# Tuning a minibinder against a TF-B3 domain

The target is a TF-B3 domain-containing protein from the Brassicaceae, and the sequence used here may represent just one domain of it.

Target sequence: MIHRSLTDSDLCYGGPLNLPKRDFESYILPEMENVMVQNLGSSNGVEVKIHILEEGYEADDYTITLIKKTSYKFIAGWSNIAKAKGYITGDEIGLLWDKIAEKFFLRLIK

The starting design is a helical minibinder of 64 residues: SMSSLEFMREVLAYHGIQESDIVRIAEDPSLSREEAIEEIREKFGFSKDQAELAYRTAKELIAQ

This is the structural model for those sequences.
Amino acid sequence: MIHRSLTDSDLCYGGPLNLPKRDFESYILPEMENVMVQNLGSSNGVEVKIHILEEGYEADDYTITLIKKTSYKFIAGWSNIAKAKGYITGDEIGLLWDKIAEKFFLRLIK
Amino acid sequence: SMSSLEFMREVLAYHGIQESDIVRIAEDPSLSREEAIEEIREKFGFSKDQAELAYRTAKELIAQ
């Protein structure tokens, strides 16, 4: 599971969420399908789903773009999630890739 | 920690997996830590990261 403490720049309108490269390559990348991994480096990235755990298992997923540049980032849709959930600077989130559901699980953990 | 425990309990609920099934594997004295994590991974189709988290969650539940 990846932990992120949110900063002011993580909450900028239209801004990305950077994912720690070491953590992503250790915990997430080995469990992704090879085609998806190849497409991470493409100019468009890959659309993935995020399920927000505290909304309950029946809640609709969010769609977001995951891309690999110098590091890994959520680029399209992250700020919409942060706004919808009311995340603030100093909040800690947990992020887990679920191989079974082929989506990210996201939770506010602090 | 309670935050990590809560996270994994919600993941288990999402998949309809009973916590007691994980606890049964985690408390099996014939299994090493690594063997128990691998059995969780295989039985439930988890990633290694999820299986490790599930194992830790079960150990915290046992310790309560």

The site lies mostly on the target's strands, where Leu53, Leu96 and Phe105 form a hydrophobic patch flanked by Asp98 and Arg107. The target's Met1 and helical Tyr27 also contribute. The binder meets this surface mainly through its first and fourth helices.

All structures and binding effects described here are computed predictions, not measurements. Each round mutates the best design so far and is compared with it.

## Round 1: Ser3Met, Glu6Trp and Phe7Leu

In the binder's first helix, Ser3 hydrogen-bonds to the backbone of target Ile109, Glu6 forms a salt bridge with target Arg107, and Phe7 covers the hydrophobic patch.

The triple mutant is predicted to bind worse and is dropped. Met3 reaches more of the target, but Trp6 cannot keep the salt bridge and Leu7 misses target Leu53. Either loss could outweigh the added packing.

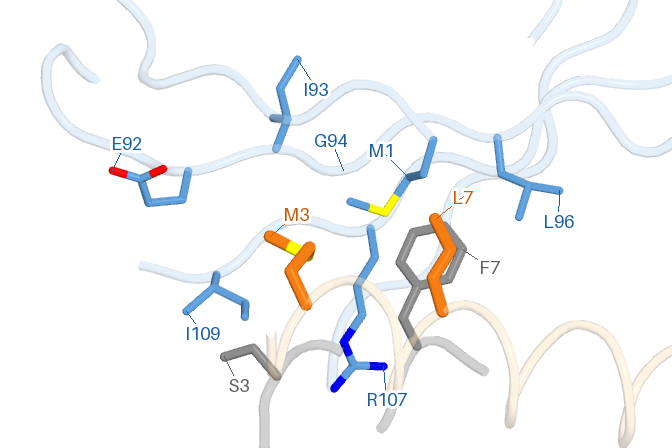
Phe7Leu and Ser3Met near target Met1, Leu96 and Ile109, with old side chains gray, new ones orange and target residues blue. The close-ups each come from a single predicted structure, whose polar contacts are dashed; the description keeps to bonds found in a majority of the models.

## Round 2: His15Arg

Further along the first helix, His15 hydrogen-bonds to target Asp98 and rests against target Ile100.

With arginine, the design is predicted to bind far better, and the mutation is kept. Arg15 retains the Ile100 contact and forms a salt bridge with Asp98, while binder Gln50 gains a hydrogen bond to the backbone of target Trp97. A longer, reliably positive side chain probably suits the aspartate better than a mostly neutral histidine.

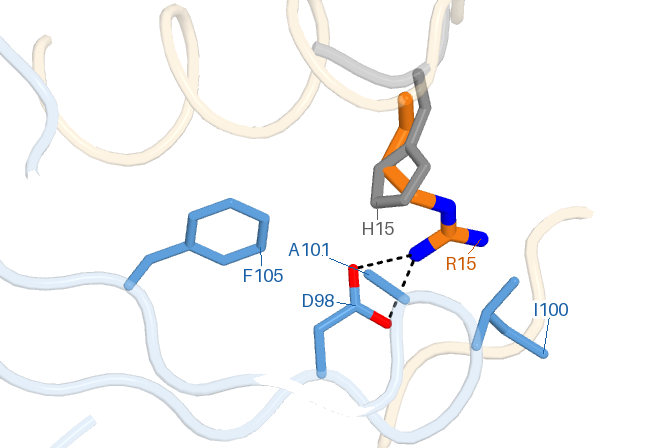
His15Arg beside target Asp98 and Ile100.

## Round 3: Phe7Tyr and Gln50Thr

Binder Phe7 lies against target Leu53, Gly94, Leu96 and Phe105, among others. Gln50, in the fourth helix, touches target Leu96 and bonds to the target's Trp97 backbone.

The predicted effect is strongly negative, so neither mutation stays. The binder sits differently, with Tyr7 losing target Leu53 and Gly94 and Thr50 only grazing the surface. A hydroxyl may be unwelcome in the patch, or threonine may be too short for the backbone bond.

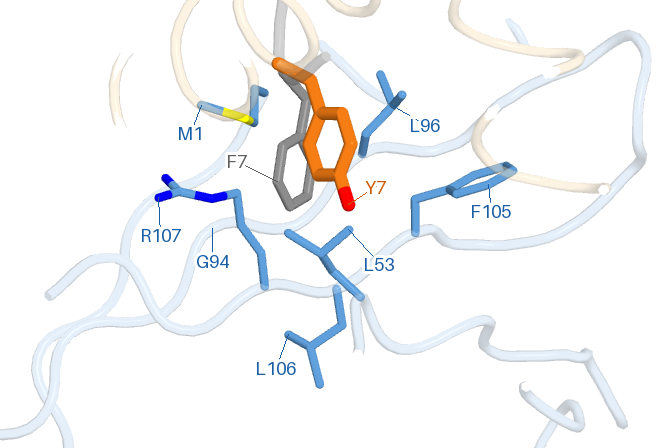
Phe7Tyr near target Met1, Leu96 and Phe105, with the old binder laid onto the new pose.

## Round 4: Phe7Val, Glu10Ile and Arg15Asp

In the first helix, Phe7 covers the patch, while Glu10 and Arg15 form salt bridges with target Arg107 and Asp98, respectively.

This combination is predicted to be highly deleterious and is discarded. No reliable placement emerges, so the new contacts are unknown. Plausibly, valine leaves the patch underfilled and Asp15 repels target Asp98.

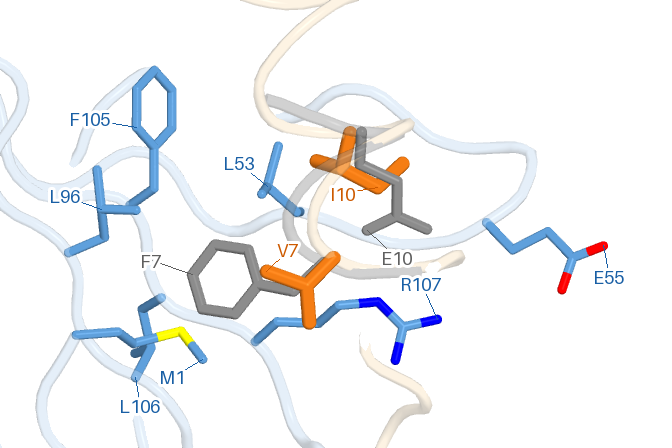
Phe7Val and Glu10Ile laid onto the earlier design's pose, near target Leu53, Phe105 and Arg107.

## Round 5: Ser3Phe and Glu10Met

Binder Ser3 bonds to the backbone of target Ile109. Binder Glu10 touches target Leu53 and pairs with target Arg107.

The pair is predicted to be beneficial, and both mutations carry forward. Phe3 spreads across target Met1, His3, Gly94, Arg107 and Ile109, and Met10 lies along target Leu53, Glu54 and Arg107. Broader packing seems to repay the lost polar bonds, though each mutation's share is unknown.

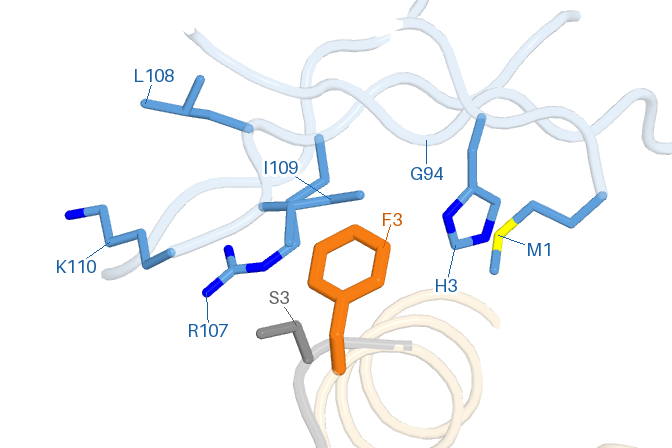
Ser3Phe among target Met1, His3, Arg107 and Ile109.

## Round 6: Glu6Lys and Tyr14Ser

Binder Glu6 pairs with target Arg107 but also lies near the like-charged target Glu55. Binder Tyr14 nestles against target His51, Lys103 and Phe105, hydrogen-bonding to the lysine.

Predicted binding is far worse, and the variant is set aside. It cannot be placed on the target with confidence. Lys6 might repel target Arg107, and serine probably cannot replace the packing of an aromatic ring.

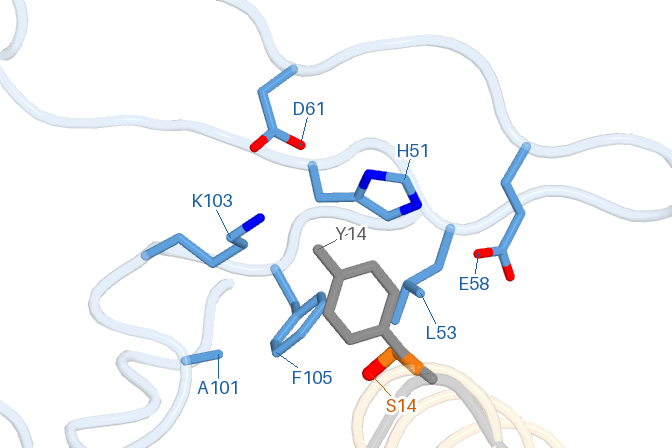
Tyr14Ser laid onto the earlier design's pose, near target His51, Lys103 and Phe105.

## Round 7: Ser4Asp, Asp49Glu and Thr57Val

Ser4, early in the first helix, only brushes target Met1 and His3. In the fourth helix, Asp49 bonds to the backbone of target Met1 and touches target Tyr27, while Thr57 has no consistent partner on the target.

The predicted effect is positive, and all three join the best design so far. Asp4 rests on target Met1 and hydrogen-bonds to target His3, although binder Phe3 loses contact with both. Glu49 keeps the aspartate's interactions and adds packing against Met1, and Val57 stays off the interface. A closer fit around the target's N-terminus may explain the joint gain.

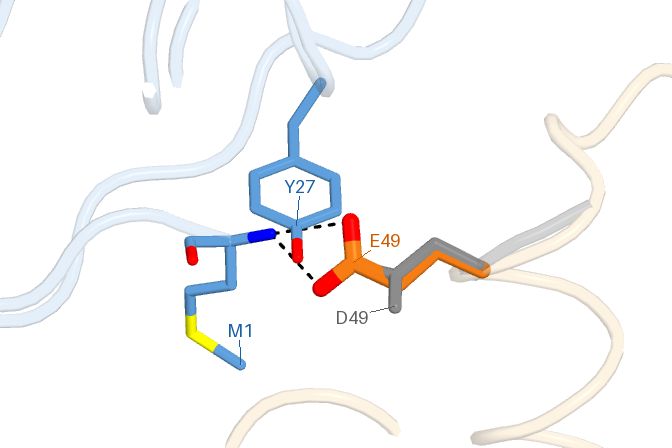
Asp49Glu with target Met1 and Tyr27.

## Round 8: Phe3Ala

Binder Phe3 now contacts target Gly94, Arg107, Leu108 and Ile109.

Removing the ring is predicted to be neutral, and Phe3 stays. Ala3 merely skims target Ile109, so the contacts do not explain the result. Extensive contact need not mean a large contribution.

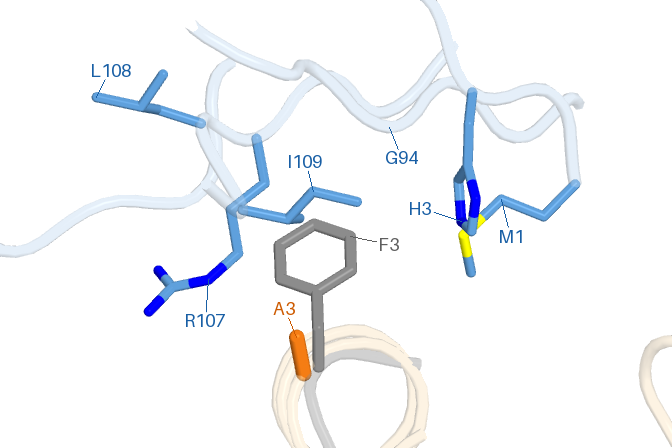
Phe3Ala near target Gly94, Arg107 and Ile109.

## Round 9: Phe3Ser, Met10Glu and Gln50Glu

Binder Phe3 lies by target Ile109, Met10 against target Leu53, Glu54 and Arg107, and Gln50 bonds to the target's Trp97 backbone.

The variant is predicted to bind much worse and is rejected. Ser3 makes little contact, and Glu10 regains its salt bridge with target Arg107. Glu50 loses the backbone bond and brings a negative charge close to target Asp98. That repulsion is a likely contributor, alongside reduced packing.

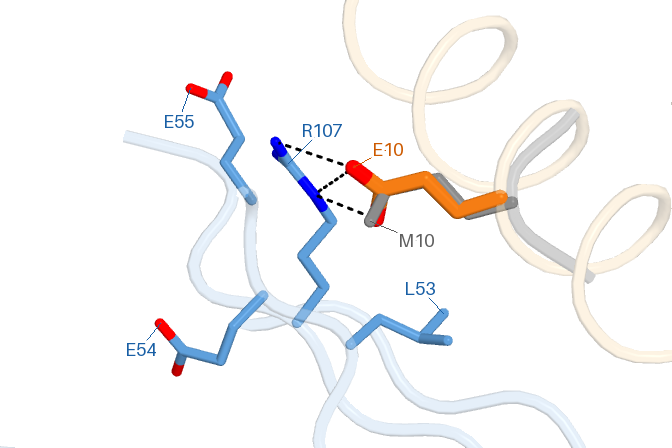
Met10Glu beside target Leu53, Glu54 and Arg107.

## Round 10: Arg15His and Gln50Met

Binder Arg15 pairs with target Asp98, and binder Gln50 bonds to the backbone of the neighbouring Trp97.

Together the mutations are predicted to be deleterious, and neither is kept. His15 offers Asp98 a hydrogen bond in place of the salt bridge. Met50 touches target Leu96 and Asp98 without the backbone bond. New packing elsewhere apparently fails to make up for these polar losses.

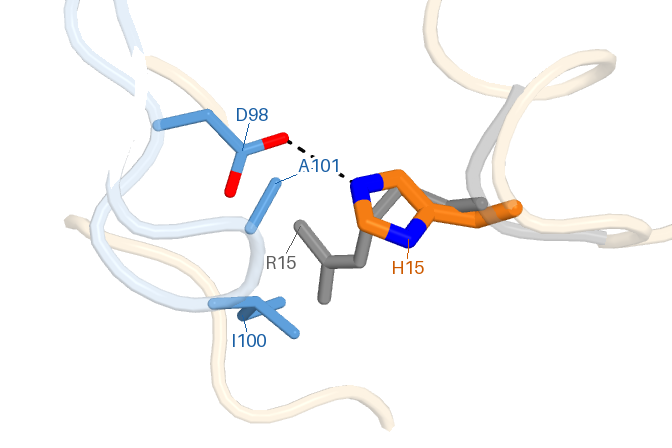
Arg15His next to target Asp98 and Ile100.

## Round 11: Tyr14Gln and Glu49Tyr

Binder Tyr14 contacts target His51, Lys103 and Phe105. Binder Glu49 engages target Met1 and Tyr27.

The predicted effect is large and negative, leaving the best design so far unchanged. Gln14 hydrogen-bonds to target His51 but loses Lys103, while Tyr49 keeps the packing without the bond to Met1. Losing the ring at position 14 could be costly, as round 6 also suggests, though neither round tests it alone.

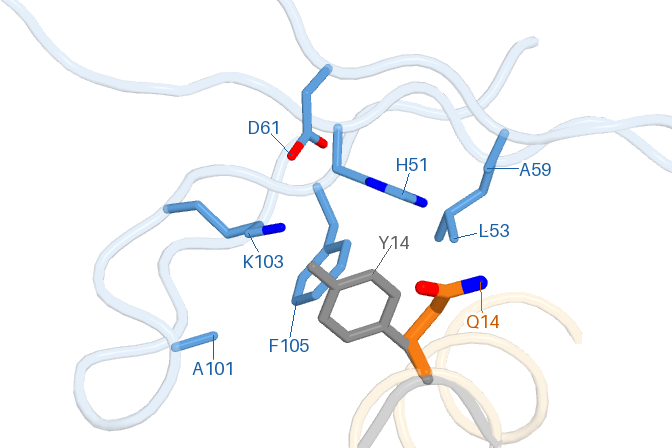
Tyr14Gln among target His51, Leu53, Lys103 and Phe105.

## Round 12: Leu53Met

The binder's own Leu53, in its fourth helix, scarcely reaches target Met1.

Predicted binding is about the same, so leucine remains. Met53 makes only glancing contact with target Met1 and Leu96, suggesting that this position is too peripheral for a conservative swap to matter.

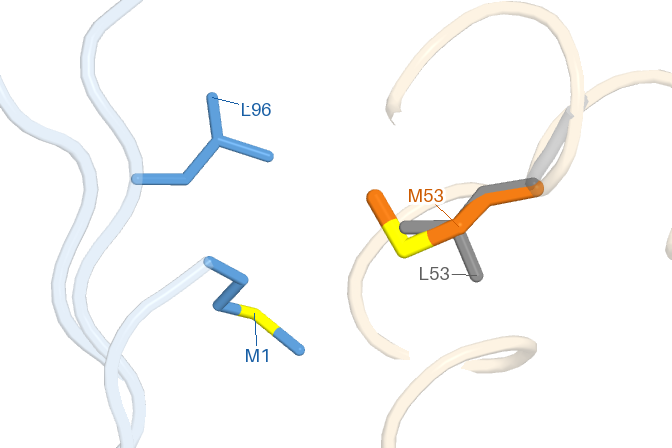
Binder Leu53Met near target Met1 and Leu96.

## Round 13: Glu49His

Binder Glu49 leans on target Met1 and Tyr27 and hydrogen-bonds to the Met1 backbone.

The predicted effect is neutral, and Glu49 is retained. His49 keeps only the Tyr27 contact, which implies that the backbone bond and the negative charge are both dispensable.

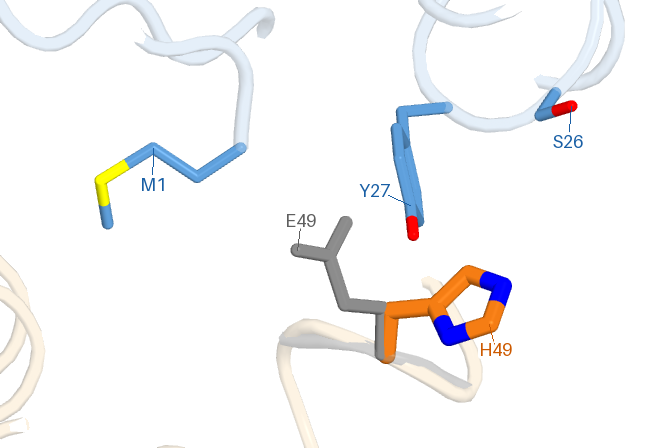
Glu49His with target Met1, Ser26 and Tyr27.

## Round 14: Asp4Val and Gln50Leu

Both binder residues make hydrogen bonds, Asp4 to target His3 and Gln50 to the backbone of target Trp97.

The double mutant is predicted to bind far worse and goes no further. Val4 still touches target Met1, and Leu50 lies against target Leu96 and Asp98, but neither side chain can hydrogen-bond. Nonpolar contact seems a poor substitute at one or both positions.

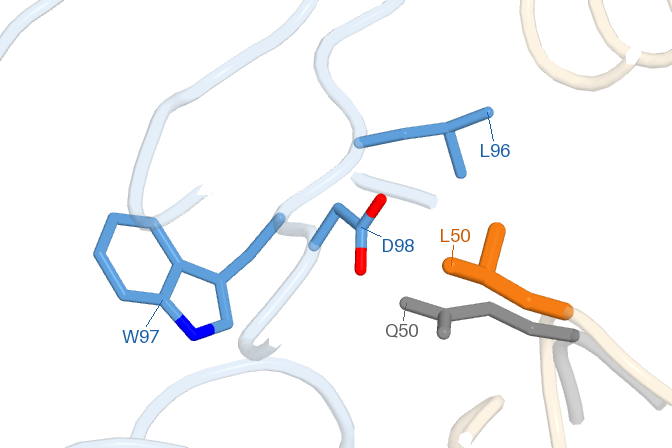
Gln50Leu beside target Leu96, Trp97 and Asp98.

## Round 15: Glu49Ile

Binder Glu49, which contacts target Met1 and Tyr27, now gives way to a branched hydrophobic residue.

This mutation is predicted to be deleterious and is not adopted. Ile49 hardly reaches either partner, and binder Gln50 switches its hydrogen bond from target Trp97 to Asp98. Since histidine is tolerated without the Met1 bond, the likelier causes are the weakened Tyr27 contact and the disturbed Gln50.

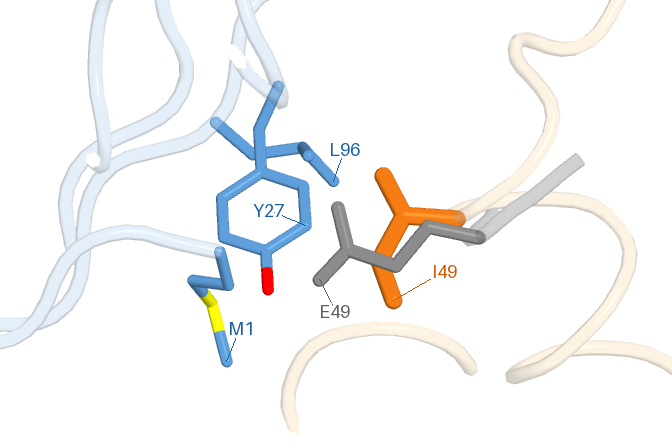
Glu49Ile near target Met1, Tyr27 and Leu96.

## Round 16: Gln50Tyr

Binder Gln50 combines packing against target Leu96 with its bond to the target's Trp97 backbone.

Tyrosine is predicted to be strongly deleterious, so glutamine stays. Tyr50 still touches Leu96 but loses the bond, and binder Asp4 slips off target Met1. This single mutation isolates position 50 and suggests that the size and hydrogen bonding of its amide matter.

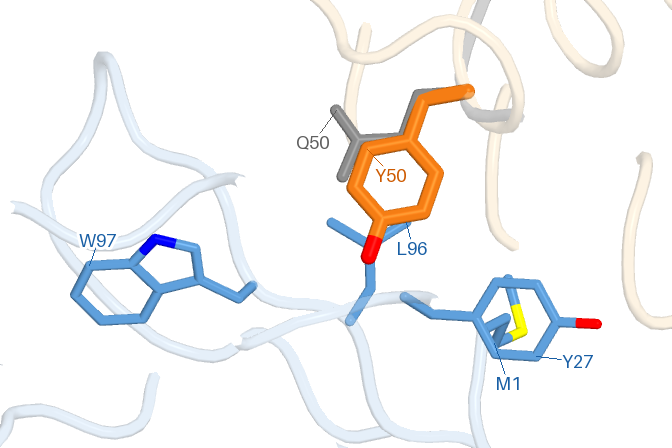
Gln50Tyr with target Met1, Tyr27, Leu96 and Trp97.

## Round 17: Phe3Ser, Asp4Met and Glu49Ser

Binder Phe3 packs around target Ile109, while Asp4 bonds to target His3 and Glu49 to target Met1.

The variant is predicted to bind worse and is left behind. Ser3 bonds to the target's Ile109 backbone, Met4 touches target His3, and Ser49 touches target Tyr27. Positions 4 and 49 both lose their hydrogen bonds and their hold on Met1, so several modest losses may add up.

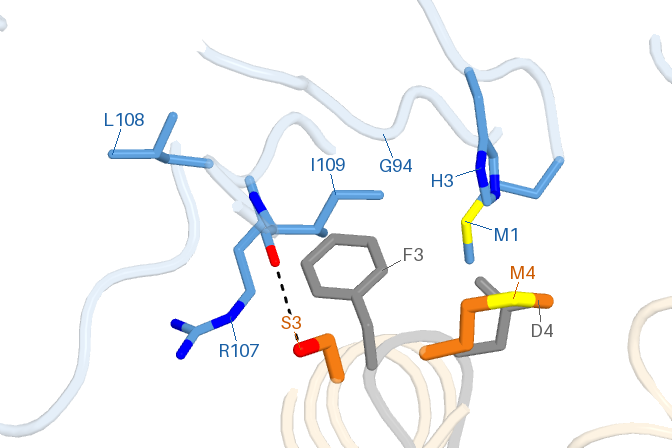
Phe3Ser and Asp4Met near target Met1, His3 and Ile109.

## Round 18: Phe3Asp and Gln50Leu

Binder Phe3 covers target Gly94 and Arg107 through Ile109, and binder Gln50 engages target Leu96 and Trp97.

The predicted effect is strongly negative, and both mutations are discarded. The modelled complex is too uncertain to read contacts from. Leu50 cannot make glutamine's hydrogen bond, and a charge at position 3 may add to the cost.

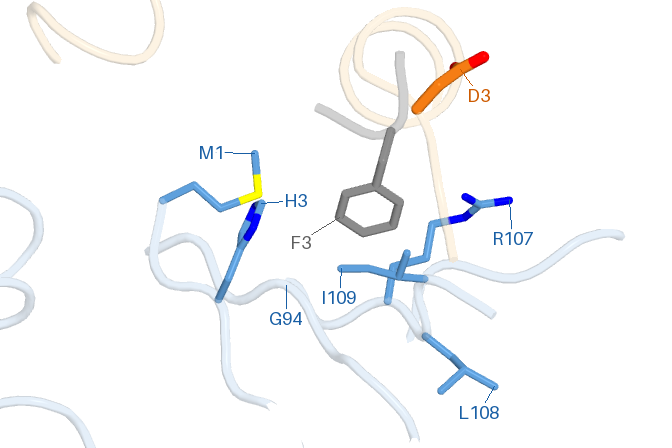
Phe3Asp laid onto the earlier design's pose, near target Gly94, Arg107 and Ile109.

## What this target wants from a binder

The overall best design comes from round 7 and carries Ser3Phe, Ser4Asp, Glu10Met, His15Arg, Asp49Glu and Thr57Val. It is predicted to bind far better than the start, with a confidently modelled interface.

Final sequence: SMFDLEFMRMVLAYRGIQESDIVRIAEDPSLSREEAIEEIREKFGFSKEQAELAYRVAKELIAQ

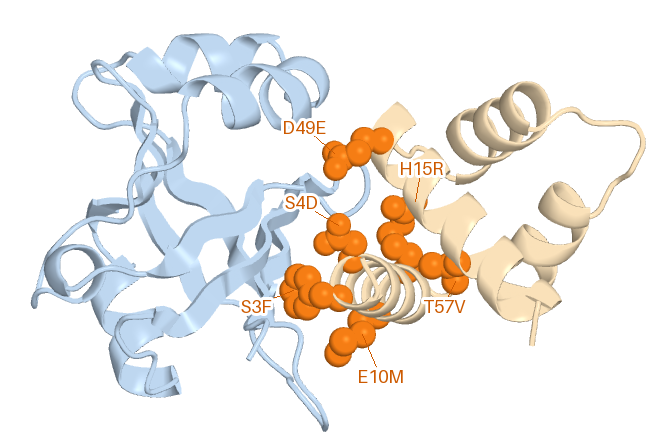
The whole final complex, with the target pale blue, the binder pale orange and side chains that differ from the start as orange spheres.

The predictions most clearly favor arginine at binder position 15, paired with target Asp98, and glutamine at 50, bonded to the backbone of target Trp97. Single mutations support both choices. With evidence only from combined mutations, they also favor Phe7 on the hydrophobic patch, Tyr14 by target Lys103 and Phe105, Met10 along target Leu53, Glu6 opposite target Arg107, and Asp4 by target His3.

Other binder positions appear more forgiving. Position 3 accepts phenylalanine or alanine, 53 accepts leucine or methionine, and 49 accepts glutamate or histidine, both of which reach target Tyr27. The predictions argue against isoleucine at 49, against replacing Gln50 and, more tentatively, against placing negative charge near target Asp98 or altering the aromatic residues at 7 and 14.